# Reshaping a minibinder against ApaG

The target is ApaG, a protein from an unclassified member of the Enterobacteriaceae. The site is a surface of β-strands and neighbouring loops, approached here by a helical minibinder of 66 residues.

Target sequence: MQLLSQVYIKVQSMYLESQSTPEQHRYVFAYTMKIHNISKKILQLISRYWIITNGNGKITQIHGEGVAGKKPYINPGNNFYYTSGTVLETPIGIMQGHYIMVDENNDVFHVEIPIFRLAIQTYIH

Starting binder: EDEEMERQGKEAERFLKEFREALKKRGADNAEEIRKIIEELRKKFPNIDENFFTEVLLRRLRRLLR

Backbone model:
Amino acid sequence: MQLLSQVYIKVQSMYLESQSTPEQHRYVFAYTMKIHNISKKILQLISRYWIITNGNGKITQIHGEGVAGKKPYINPGNNFYYTSGTVLETPIGIMQGHYIMVDENNDVFHVEIPIFRLAIQTYIH
Amino acid sequence: EDEEMERQGKEAERFLKEFREALKKRGADNAEEIRKIIEELRKKFPNIDENFFTEVLLRRLRRLLR
Repeated sequence: MQLLSQVYIKVQSMYLESQSTPEQHRYVFAYTMKIHNISKKILQLISRYWIITNGNGKITQIHGEGVAGKKPYINPGNNFYYTSGTVLETPIGIMQGHYIMVDENNDVFHVEIPIFRLAIQTYIH
Repeated sequence: EDEEMERQGKEAERFLKEFREALKKRGADNAEEIRKIIEELRKKFPNIDENFFTEVLLRRLRRLLR
């Protein structure tokens, strides 16, 4: 386990109104991940773990190999972007988790994903 | 400030628009044709995640696969 951050993560989410059916308690969101390699080593993303909590407290855990059908290598100083989606039973929820990555020396480490909110904009106040 | 992140954030909506247009234009009404459209769009939108297809499109695909 490394004590210094090697990756900076930024997230932006959006509500997909056209894909949602609130009367059926289905709220669809997209989220874009920016994964920035701030180290001097080539990093490879191996897997991801998500914990999704909706507005009524229900928790869903998701494990996945890679992202966007690949296990990308990210060169020093470069970014990798992907966009995914999820469906909540409530108009607000949160996501958190981590990636498992490996560097060019085959050292495995976790990258924490900053907790972020999924919300319909008008619901936030 | 991050123009690339903003562009990537709009990819899901663009994918959904093209998916709906392809379904209508090609008259897709079975699983094989819908999967073919998805595979073509995945090549055009390589950074859209597979969970987006399973989580967002599941209701539509389930209806069309009946």

All structures and outcomes here are computed, and none has been confirmed by experiment. Each variant is built from and compared with the working design, the best so far, which is initially the starting binder.

## V56I

Binder Val56, in helix 3, rests against target Val28 and Gly85. What does an extra carbon do?

Prediction: The modelled interface is essentially unchanged. Isoleucine meets the same partners, so the added bulk seems tolerated but unrewarded. Val56 stays.

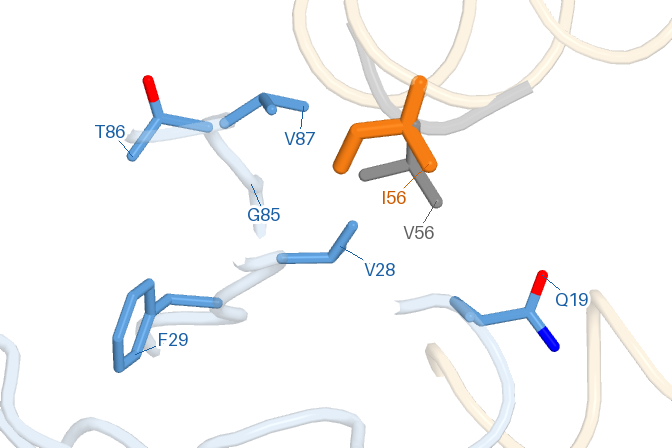
V56I, with the old side chain in gray, the new in orange, and target residues including Val28 and Gly85 in blue. Each close-up shows one of several predicted models, with close polar atoms joined by dashes; the discussion ignores those that don't recur across predictions.

## Q8I

In helix 1, binder Gln8 touches target Tyr81 and has a backbone hydrogen bond with target Thr83. How does isoleucine compare?

Prediction: The modelled interface holds level. Isoleucine keeps those interactions and also reaches target Thr32 and Tyr82, but the wider contact brings no evident benefit. Gln8 remains.

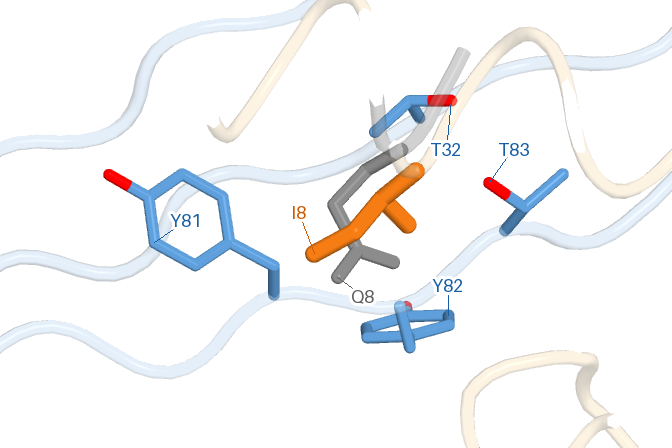
Q8I beside target Thr32, Tyr81, Tyr82 and Thr83.

## L16I

The binder's Leu16, in helix 1, leans on target Gln19. Does moving the side chain's branch point matter?

Prediction: Little changes in the modelled interface. Isoleucine still meets Gln19, suggesting that either shape serves, and leucine is retained.

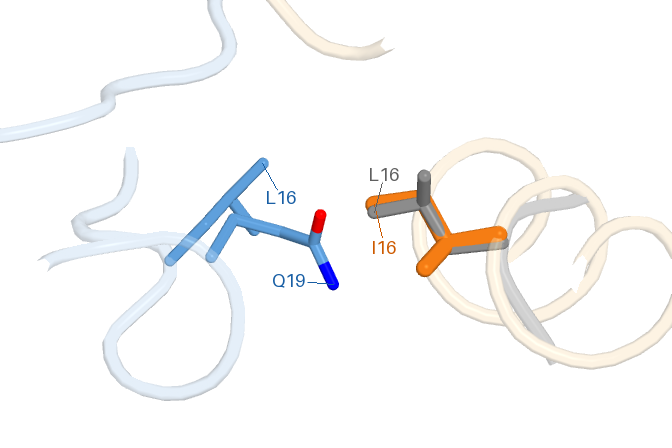
L16I near the target's Leu16 and Gln19.

## I48Y/D49Q

In the binder loop before helix 3, Ile48 only grazes target Ala68 and Thr83. Its neighbour Asp49 forms a salt bridge with target Arg48, hydrogen-bonds to Ala68, Thr83 and Ser84, and touches Tyr82. What follows when both side chains grow?

Prediction: The modelled interface deteriorates sharply, and the pair is dropped. The binder cannot be placed reliably. Losing the aspartate's charge is a plausible cause, but so is crowding by tyrosine.

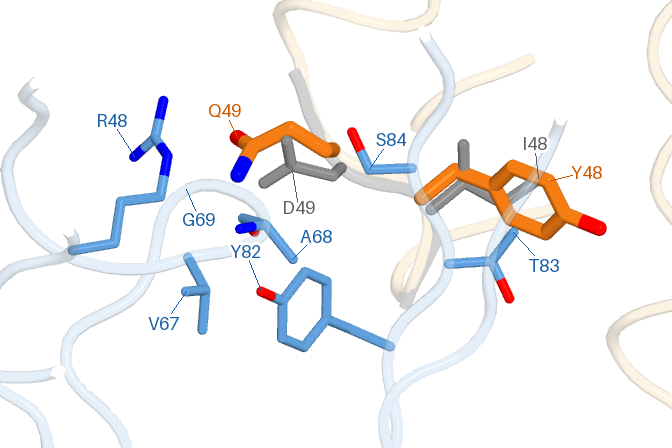
I48Y/D49Q among target Arg48, Ala68, Tyr82, Thr83 and Ser84.

## M5I

Binder Met5, in helix 1, lies across target Lys10, Val11, Gln12, Thr32, Lys34 and Tyr81. How does a shorter, branched hydrophobic residue fare?

Prediction: There is no appreciable shift in the modelled interface. Isoleucine loses only Lys34 and probably covers enough of the same patch. Met5 stays.

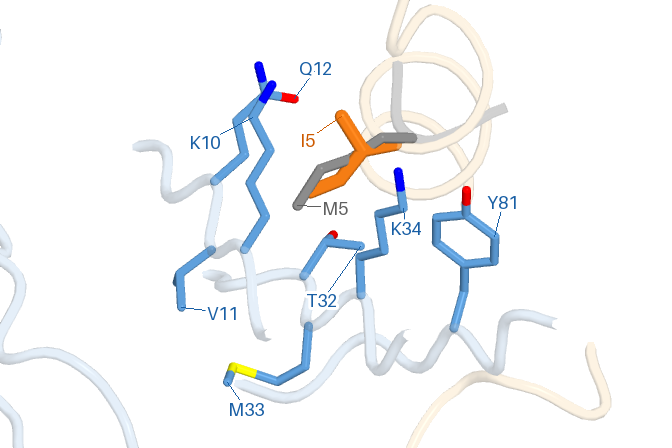
M5I against target Lys10, Gln12, Thr32, Lys34 and Tyr81.

## A12K

Binder Ala12, in helix 1, makes faint contact with target Ala30 and Thr83. What happens with a long, charged lysine?

Prediction: The modelled interface deteriorates severely, leaving no dependable arrangement of the complex. Alanine may occupy a gap too tight for lysine and unsuited to a buried charge. Ala12 is kept.

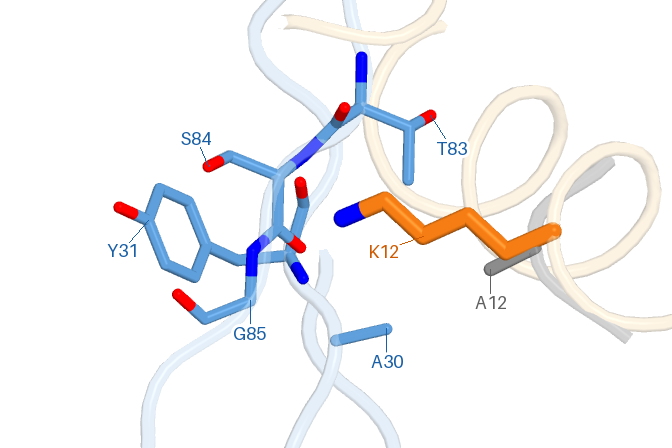
A12K laid onto the earlier design's pose, near target Ala30, Thr83 and Ser84.

## R59Y

From helix 3, binder Arg59 brushes target Thr21, Gln24 and Arg26. What does an uncharged aromatic ring change?

Prediction: The modelled interface stays about the same. Tyrosine hydrogen-bonds to Thr21 and lies against Arg26, perhaps too peripherally to matter. Arg59 remains.

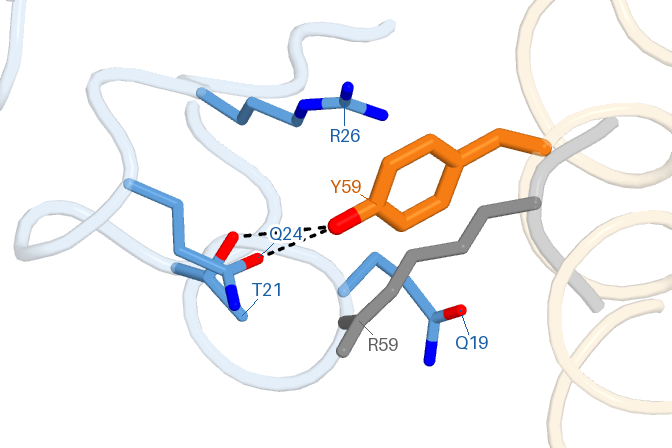
R59Y beside target Gln19, Thr21, Gln24 and Arg26.

## D49P

Binder Asp49 pairs its charge with target Arg48 and its backbone with that of target Thr83. How does the loop respond to a rigid proline?

Prediction: A large deterioration of the modelled interface follows, with no trustworthy placement of the binder. Proline lacks both a carboxylate and a backbone amide hydrogen, so it probably dismantles the local polar network. Asp49 stays.

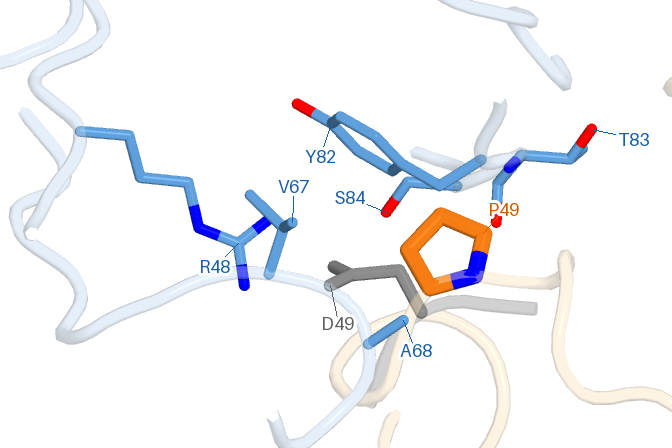
D49P superimposed on the earlier design's pose, near target Arg48, Ala68, Thr83 and Ser84.

## E13Y

Binder Glu13, in helix 1, sits against target Met14. What comes of placing tyrosine by this nonpolar neighbour?

Prediction: The modelled interface is about as good as before. Tyrosine keeps Met14, reaches target Leu16 and hydrogen-bonds to the backbone of target Tyr15, while binder Phe52 leaves target Gly85. Gains and losses may cancel, and Glu13 remains.

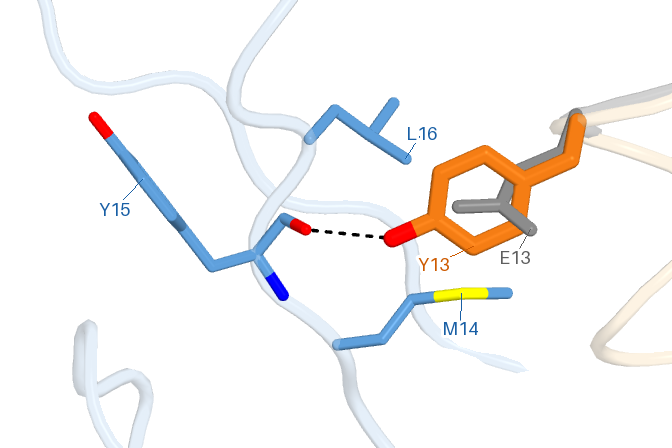
E13Y alongside target Met14, Tyr15 and Leu16.

## E1M/N47R

Binder Glu1 has no lasting contact with the target. Binder Asn47, in the loop, hydrogen-bonds to the backbones of target Tyr81 and Thr83. What do methionine and arginine bring?

Prediction: The modelled interface improves, and E1M/N47R becomes the working design. Arg47 preserves those bonds and reaches target Phe80, despite approaching the like charge of target Lys70. Binder Gln8 gains contact with target Tyr82 and further hydrogen bonding to Thr83. Met1 finds no steady partner, but the paired change leaves each substitution's share unresolved.

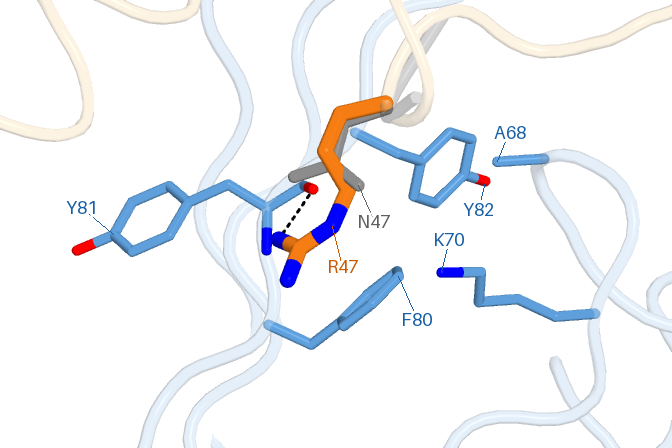
N47R near target Lys70, Phe80 and Tyr81.

## M5Q/F52L

Binder Met5 covers the patch around target Val11, Thr32 and Lys34, while binder Phe52, in helix 3, meets target Leu16 and Ser84. What if the first turns polar and the second loses its ring?

Prediction: The modelled interface deteriorates greatly, and neither substitution is kept. Gln5 hydrogen-bonds to the backbones of target Lys10 and Thr32 but loses Val11 and Lys34. Leu52 touches target Ser84 and Gly85 but misses Leu16. Reduced nonpolar coverage at either position could be responsible.

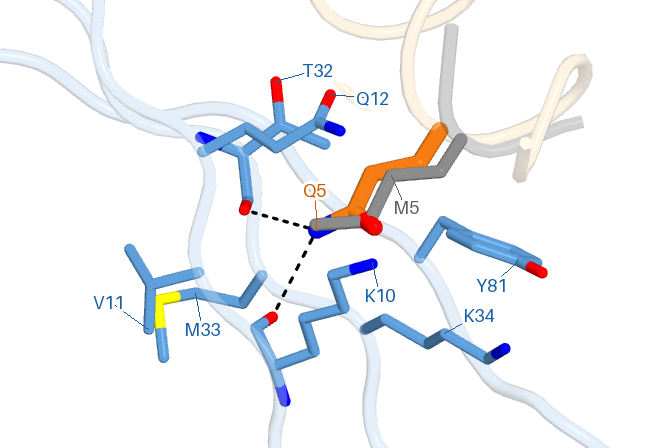
M5Q facing target Lys10, Val11, Thr32, Lys34 and Tyr81.

## Q8N

Binder Gln8 now touches target Thr32, Tyr81 and Tyr82 and hydrogen-bonds to Thr83. Does it matter if its amide sits on a shorter arm?

Prediction: The modelled interface deteriorates markedly, so Gln8 stays. Asparagine retains only Tyr81 and the backbone bond with Thr83, and binder Arg47 loses target Phe80 and its bond to Tyr81. Since isoleucine is tolerated in the starting binder, filling this space may matter more than having an amide.

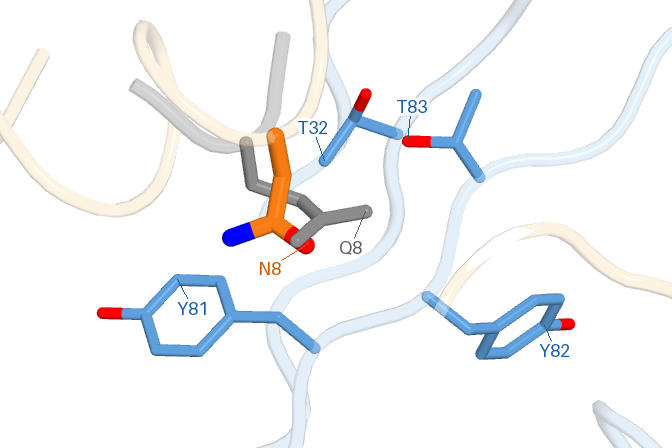
Q8N beside target Thr32, Tyr81, Tyr82 and Thr83.

## G9F

Binder Gly9, in helix 1, scarcely reaches target Met14 and Thr32. What does a large aromatic side chain do here?

Prediction: The modelled interface deteriorates, and glycine is kept. The ring spreads over target Gln12 to Met14 and Ala30 to Thr32, but binder Gln8 loses target Tyr82 and its hydrogen bonding to Thr83. The new contacts seem to come at a neighbour's expense, and in this working design the cost appears to outweigh them.

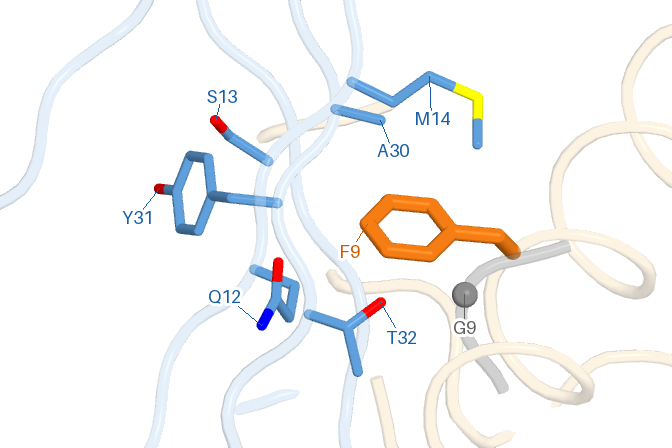
G9F against target Gln12, Met14, Ala30 and Thr32.

## E55V

Binder Glu55, in helix 3, just skims target Val87. How does a compact, nonpolar valine compare?

Prediction: The modelled interface improves, and E55V joins the working design. Valine nestles against target Val28, Thr86 and Val87, a largely nonpolar patch that probably suits it better than a carboxylate. Binder Val56 gives up Val28, while binder Arg59 gains hydrogen bonds to the backbones of target Ser18 and Gln19.

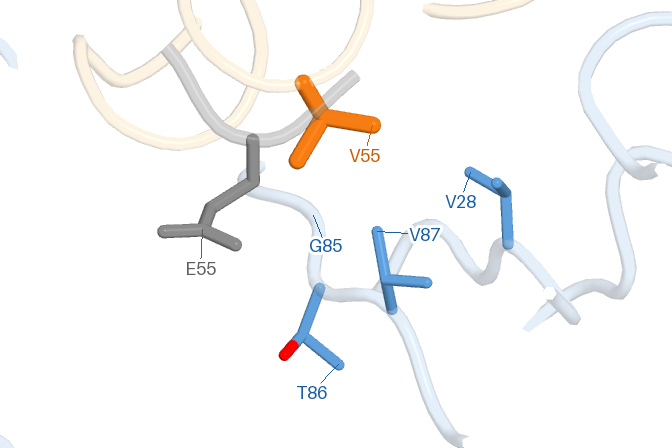
E55V next to target Val28, Gly85, Thr86 and Val87.

## G9F/N51Q

Binder Gly9 still lies loosely by target Met14 and Thr32. Binder Asn51, in helix 3, grazes target Arg48, Ile62, Ser84 and Gly85. What does enlarging both do?

Prediction: With this pair the modelled interface deteriorates, and it is set aside. Gln51 makes only glancing contact. Phe9 covers the same strands as before, while binder Gln8 loses target Tyr82 and its backbone bond with Thr83, and binder Asp2 has less contact with target Lys34. This variant alone cannot assign the cost.

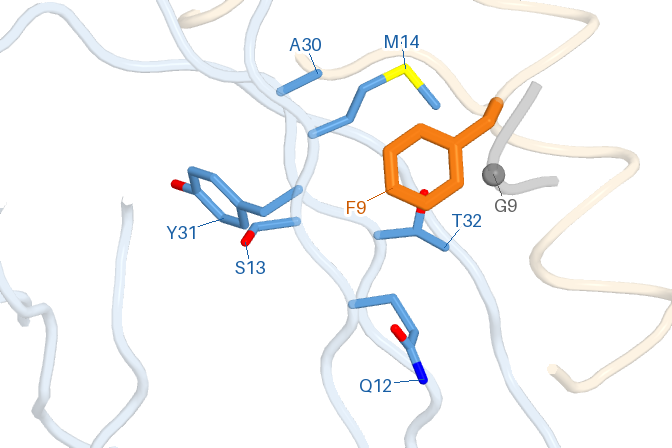
G9F, from G9F/N51Q, near target Gln12, Met14, Ala30 and Thr32.

## G9F with Val55 in place

Phenylalanine again replaces binder Gly9 beside target Met14 and Thr32, with binder Asn51 left intact. What is the result?

Prediction: The modelled interface holds steady, and Gly9 stays. The ring's contacts and the losses at binder Asp2 and Gln8 recur, while binder Met1 reaches target Gln12. Here the trade seems even, which points to N51Q as the liability in the preceding pair, though its contacts do not show why.

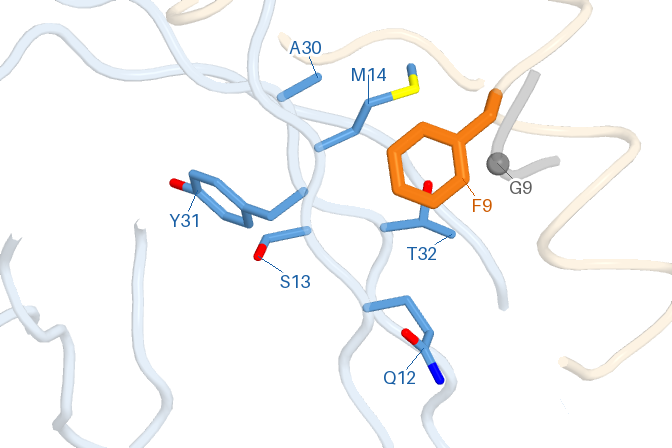
G9F with target Gln12 to Met14 and Ala30 to Thr32.

## G9F/R47S

Binder Arg47 touches target Phe80 and bonds to the backbones of Tyr81 and Thr83. What if it shrinks to serine while phenylalanine replaces the lightly engaged binder Gly9?

Prediction: The modelled interface hardly moves, and the pair is not adopted. Phe9 makes its familiar trade. Ser47 keeps only the backbone pairing with Thr83, and binder Phe52 gains target Ala30. Asparagine, arginine and serine all preserve that pairing, and the arginine side chain appears dispensable, at least alongside Phe9.

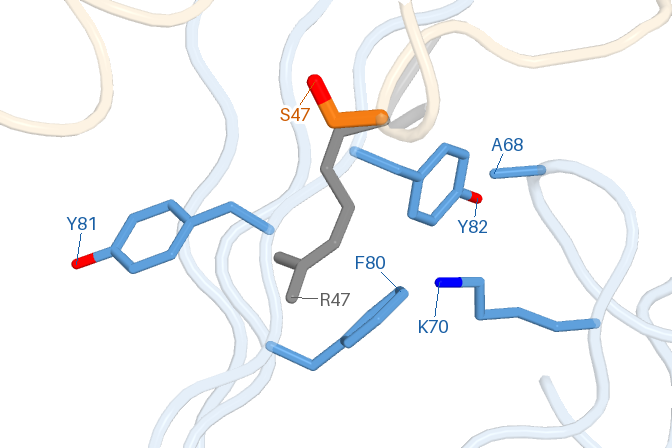
R47S near target Lys70, Phe80 and Tyr81.

## E1M/N47R/E55V

The best design overall carries E1M/N47R/E55V. Its modelled interface improves greatly on the starting one and is predicted with confidence.

Final binder: MDEEMERQGKEAERFLKEFREALKKRGADNAEEIRKIIEELRKKFPRIDENFFTVVLLRRLRRLLR

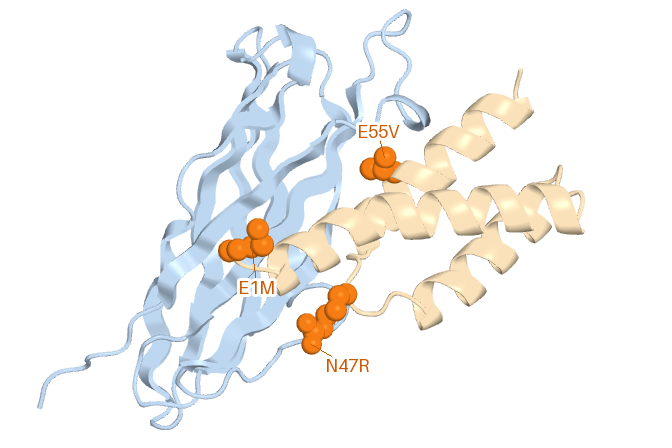
The final complex, with the target in pale blue, the binder in pale orange and the substituted side chains as orange spheres.

## What ApaG asks of a binder

The predictions favor a binder loop whose backbone pairs with target Thr83 at positions 47 and 49, with acidic Asp49 and Glu50 facing target Arg48. In helix 1, they favor methionine or isoleucine at position 5, a side chain at position 8 that spans target Thr32, Tyr81 and Tyr82, and probably a small residue at position 12. In helix 3, they favor a compact hydrophobic residue at position 55 against target Val28 and Val87, with Phe52 retained nearby.

They argue against replacing binder Asp49, shortening Gln8 to asparagine, putting lysine at position 12, or combining M5Q with F52L. Aromatic rings at binder positions 9, 13 and 59 add contacts without improving the modelled interface, so any new contact is best weighed against the interactions it may displace.